# Designing a minibinder against a 2Fe-2S ferredoxin-type protein

The target is a 2Fe-2S ferredoxin-type domain-containing protein from Thermoactinomycetaceae: MPKVIVEEGGDTHQFEVEEGANLLLEATLRSVPVPFYCTTGRCGTCRVKVEDGEDHLNAIGELERYRLGDEETVSGMRLACQVYIYGDVKVRVPASS

The starting design is a 64-residue minibinder: SMEFEEHVSVFSEVAEEFGGLSEAIIKNFAKTAIEMGATKEEARETFREFMEEYSEYVKKKNNS

Modelled complex:
């Protein structure tokens, strides 16, 4: 089963998911507070930075890439509500004010 | 703040309709909704849509 590491607010959360699981919903199930507002990728609030295992995720879609923009996409940023997990991955919730 | 606590209260009531949600997640949503400038009514509607999707996701996992 894919291992997911989520670093948030100085905390490290680790859990295992079934292949094809959604990052945001799996984090929510485990009370890991990944930011979100919508589930459609339109709001852009569920930003996570992929620190390892980016090639283990579904390919970034056009809507997600549009919302993030080129710079964030190149730096490994994804919208957690649009991320589906197929292998080990480590993400970090960016610091917010 | 009173605005934050009012949002948390409203979203907690919605979550209870779907079997509940952890307070950490509810507070996180309330913070985001305020930062986006959504009205309380708009945010409530959006949260309900999330709870509908989330509750279905949980049901599928419990049945597998």
């Amino acid at each position: 089963m894919p291992k997911v590491i989520v670093e948030e607010g100085g905390d490290t959360h680790q859990f295992e998911v079934e292949e094809g699981a959604n990052l945001l919903l799996e984090a929510t199930l485990r009370s890991v507070p990944v930011p979100f507002y919508c589930t459609t990728g339109r709001c852009g609030t569920c930003r996570v930075k992929v620190e390892d295992g980016e090639d283990h995720l579904n390919a970034i879609g056009e809507l997600e890439r549009y919302r993030l923009g080129d710079e964030e996409t190149v730096s490994g940023m994804r919208l957690a509500c649009q991320v589906y997990i197929y292998g080990d991955v480590k993400v970090r919730v960016p610091a917010s004010s | 703040s009173m605005e934050f606590e009012e949002h948390v209260s409203v979203f907690s009531e919605v979550a209870e309709e779907f079997g509940g949600l952890s307070e950490a997640i509810i507070k996180n949503f309330a913070k985001t909704a305020i930062e986006m400038g959504a009205t309380k009514e708009e945010a409530r509607e959006t949260f309900r849509e999330f709870m509908e999707e989330y509750s279905e996701y949980v049901k599928k996992k419990n049945n597998s």

The target's site includes a helix carrying L25, E26, T28, L29 and R30, followed by a largely hydrophobic loop stretch from S31 to T39, with T45 nearby. The binder's second helix lies mainly along the loop, while its third spans both loop and helix. All structures and binding effects here are computed, not measured. Each candidate edits the baseline, meaning the best design so far.

1. Y57F edits a binder tyrosine that rests on target L25 and E26 and hydrogen-bonds to E26. Predicted binding is about flat, and the baseline stays. Phenylalanine gives up the bond but reaches target L29, plausibly an even trade.

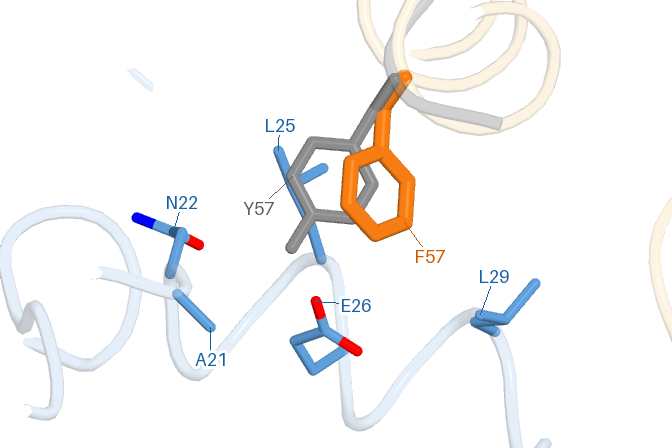
Binder edit Y57F near target L25, E26 and L29, with the old side chain gray, the new one orange and target residues blue. These views use one predicted model apiece and draw its polar contacts as dashes; the description keeps to bonds found in a majority of the models.

2. The binder is altered by N28H and E53Q. N28 touches target P33 and hydrogen-bonds to the V34 backbone, while E53 bonds to target T39. The modelled grip loosens. Glutamine keeps its bond but histidine does not, making N28H the likelier culprit.

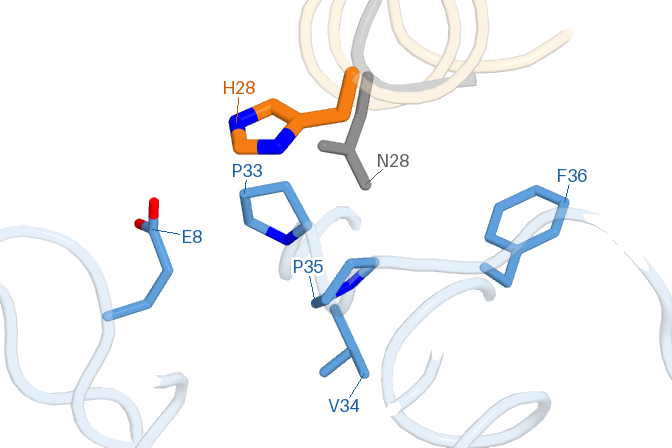
N28H beside target P33, V34 and P35.

3. I25M and F29Y replace an isoleucine touching target T28, S31, P33 and F36 and a phenylalanine against target F36 and Y37. Predicted binding improves, and both edits enter the baseline. Methionine trades target F36 for V32, while tyrosine keeps its packing and hydrogen-bonds to the Y37 backbone. Either edit, or both, could supply the gain.

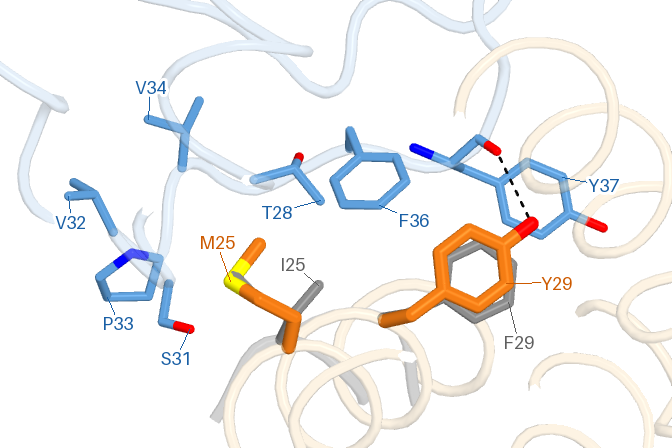
I25M and F29Y with target V32, P33, F36 and Y37.

4. T32L and S64Y change a threonine lying on target F36 and T45 and a terminal serine with no steady contact. Computed binding falls far below the baseline. Leucine swaps target T45 for P35, and binder N28 loses its packing and backbone bond. Binder Y64 stays unengaged, so leucine may be disturbing its neighbor.

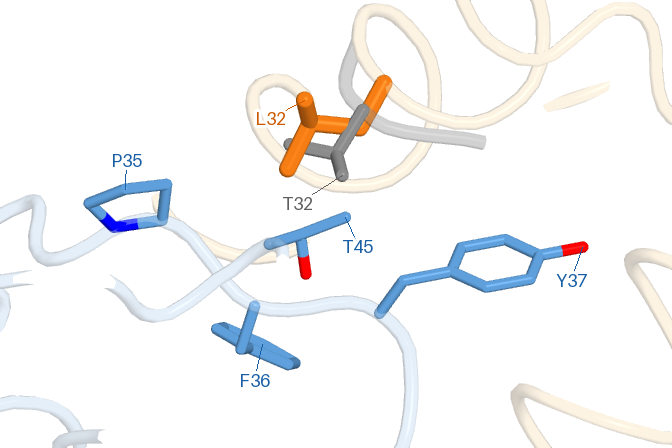
T32L near target P35, F36 and T45.

5. The binder takes M25Y and N28V, where methionine contacts target T28, S31, V32 and P33 and asparagine holds the target's V34 backbone. Its predicted grip loosens sharply. Tyrosine adds a bond to the target's V32 backbone, but valine only grazes the loop, and binder S22 loses its bond to target S31. These losses may outweigh the addition.

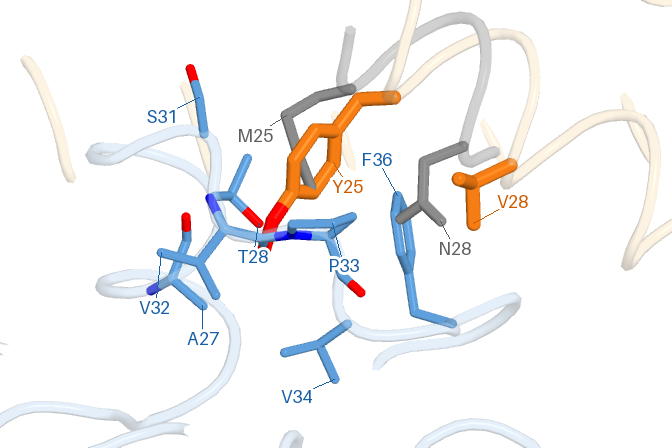
M25Y and N28V along target S31, V32, P33 and V34.

6. Y29L replaces the ring that meets target F36 and Y37 and bonds to the Y37 backbone. Modelled binding is badly impaired. Leucine touches both residues but cannot make that bond, and binder T46 also loses its bond to Y37. Hydrophobic contact alone seems insufficient here.

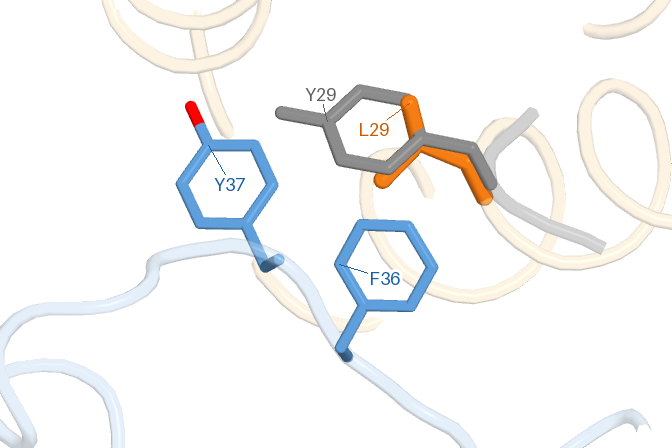
Y29L against target F36 and Y37.

7. M25Q and Y57V edit the methionine lying across target T28 and S31 to P33 and the tyrosine on target L25 and E26. Predicted binding is down. Glutamine bonds to the target's V32 backbone but stops packing against V32 and P33, and valine reaches only target L25. Reduced packing at either position could be responsible.

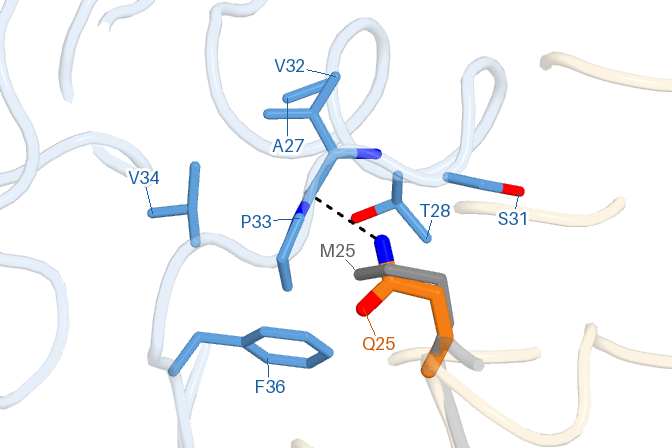
M25Q near target T28, S31, V32 and P33.

8. The binder is altered by L21R, at a leucine that grazes target T28, and Y29F, at the tyrosine bonded to the target's Y37 backbone. Its computed grip weakens. Arginine finds no steady partner, and phenylalanine keeps the packing without the bond. The missing hydroxyl is a plausible cause, though binder S22 and M25 also lose contact with target S31.

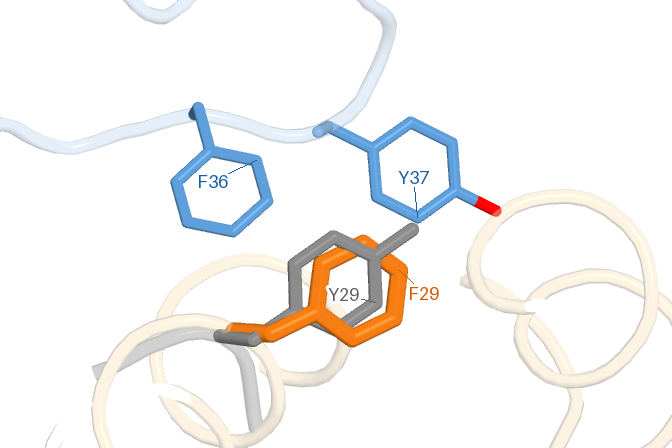
Y29F beside target F36 and Y37.

9. T46M and Y57F replace a threonine touching target Y37 and C38 and a tyrosine touching target L25 and E26, hydrogen-bonded to Y37 and E26 respectively. Predicted binding improves, and both are carried forward. The bonds go, the packing stays, and phenylalanine adds target L29. Since Y57F alone is neutral in candidate 1, methionine probably helps, perhaps by fitting the target's Y37 ring better.

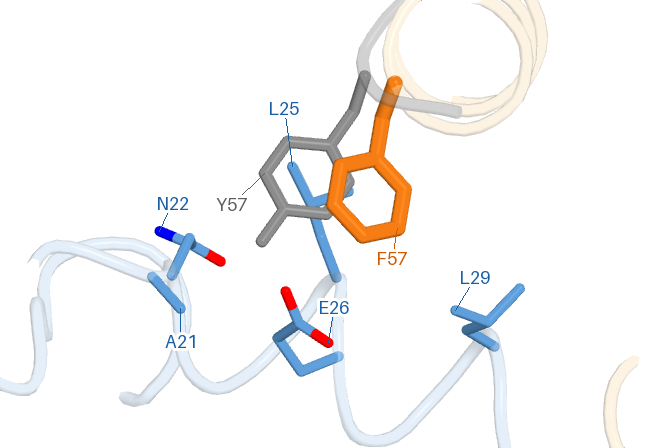
Y57F facing target L25, E26 and L29.

10. A24I edits an alanine with no steady target contact. Computed binding is up, making this the new baseline. Isoleucine reaches target S31, apparently extending the interface without costing other contacts.

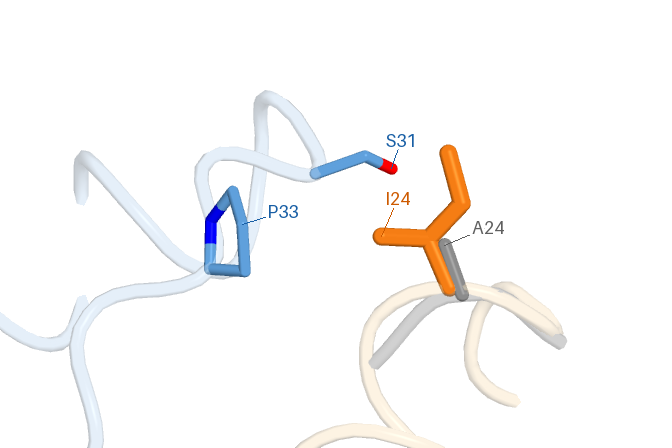
A24I near target S31 and P33.

11. The binder takes M25Q and N28I, changing residues that both touch target P33, with asparagine also bonded to target V34. Its modelled grip loosens greatly. Glutamine bonds to the target's V32 backbone and isoleucine lies on target P33, P35 and F36, but the V34 bond and several contacts elsewhere vanish. New packing seems a poor substitute.

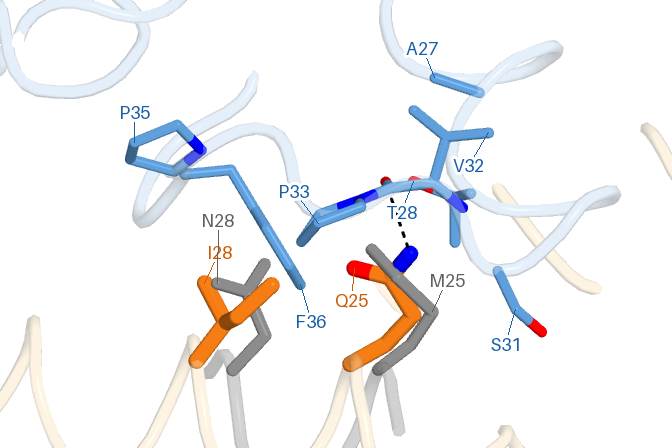
M25Q and N28I with target V32, P33, P35 and F36.

12. A33Y and K61R replace an alanine against target Y37 and a lysine that forms a salt bridge with target E26, touches L29 and sits near R30. Predicted binding is severely impaired. Both new residues keep the same partners, so the contacts do not explain the drop. Tyrosine may be too bulky for alanine's space.

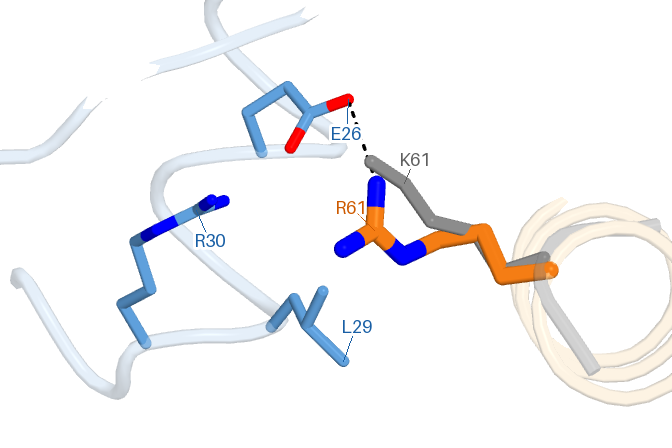
K61R among target E26, L29 and R30.

13. F57V edits the ring spanning target L25, E26 and L29. Modelled binding is down against the baseline. Valine retains only L25, and is probably too short to cover this face of the helix.

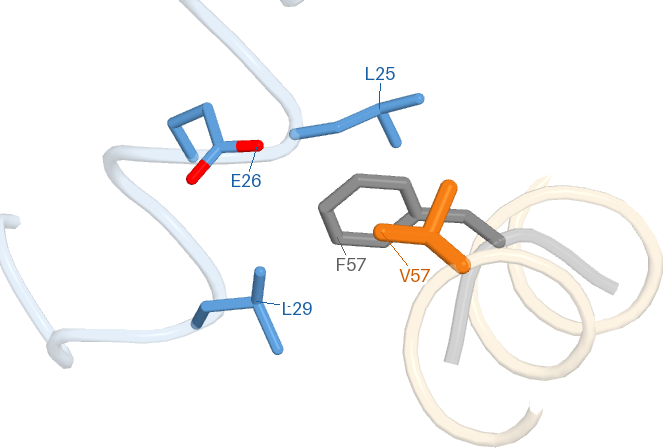
F57V opposite target L25, E26 and L29.

14. The binder is altered by M25F, at the methionine on target T28 and S31 to P33, and E42W, at a glutamate that skims target Y37. Its predicted grip is much looser. Both keep their partners, but binder S22 and I24 lose target S31, and binder N28 loses its packing on target P33. A rigid ring at position 25 may displace these neighbors, though tryptophan could contribute.

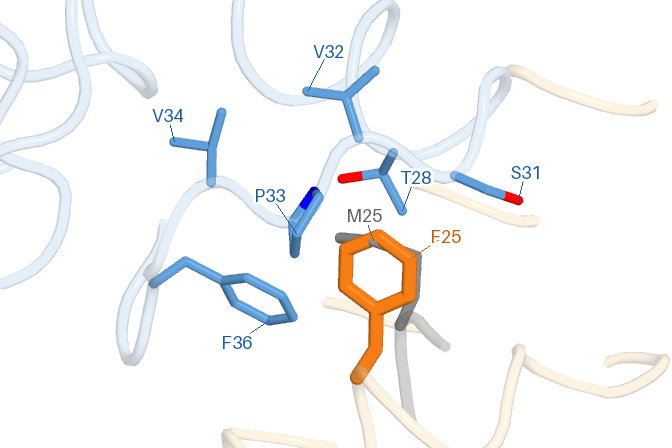
M25F beside target T28, S31, V32 and P33.

15. F57D again replaces the phenylalanine on target L25, E26 and L29. Computed binding is heavily impaired. Aspartate keeps L25 but puts a negative charge near E26, likely adding repulsion to lost packing.

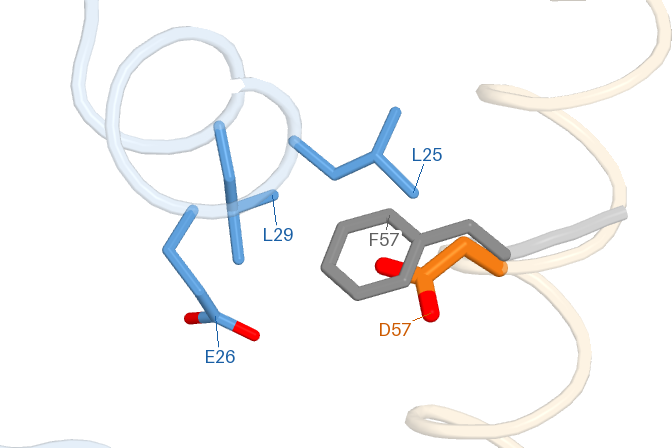
F57D near target L25, E26 and L29.

16. N28W and E53N edit the residues bonded to the target's V34 backbone and T39, respectively. Predicted binding is far down. Tryptophan keeps the backbone bond and spreads onto target E8 and P35, while the shorter asparagine loses the T39 bond. That loss, tryptophan's bulk or both may be to blame.

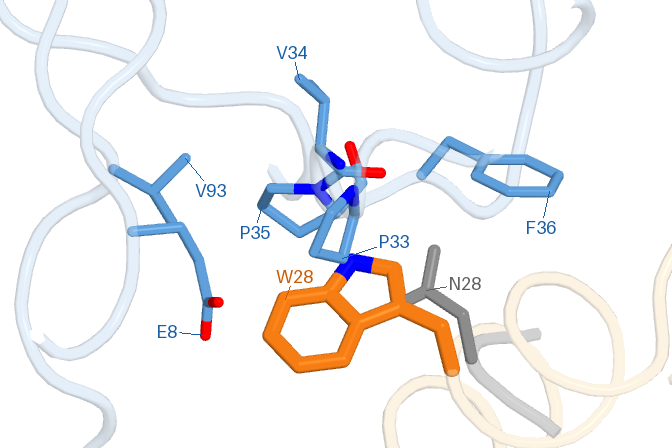
N28W with target E8, P33, V34 and P35.

The best design is candidate 10, which carries A24I, I25M, F29Y, T46M and Y57F. It is predicted to bind far better than the start, with a confidently modelled interface.

Its sequence is: SMEFEEHVSVFSEVAEEFGGLSEIMIKNYAKTAIEMGATKEEAREMFREFMEEYSEFVKKKNNS

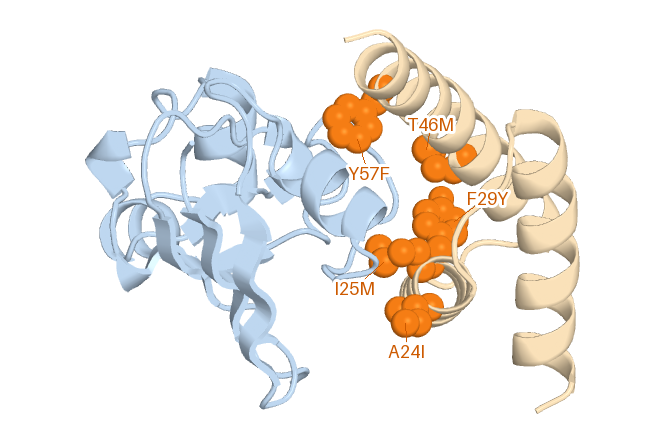
The final complex, with the target pale blue, the binder pale orange and side chains that differ from the start as orange spheres.

Along the target's loop, the predictions favor close packing combined with hydrogen bonds to the backbone, from binder N28 to target V34 and from binder Y29 to target Y37. Around these, they favor isoleucine at binder position 24, flexible methionines at 25 and 46, and keeping the small T32 and A33, although the evidence for all but I24 comes from paired edits.

Toward the target's helix, they favor an aromatic ring at binder position 57, alongside the unedited F50 and Y54. Binder E53 and K61 supply polar links to target T39 and E26. The clearest things to avoid are leucine at binder position 29 and a short or acidic residue at 57. Every paired edit that replaces binder N28, or puts a ring or glutamine at 25, also lowers predicted binding, even when it creates new contacts.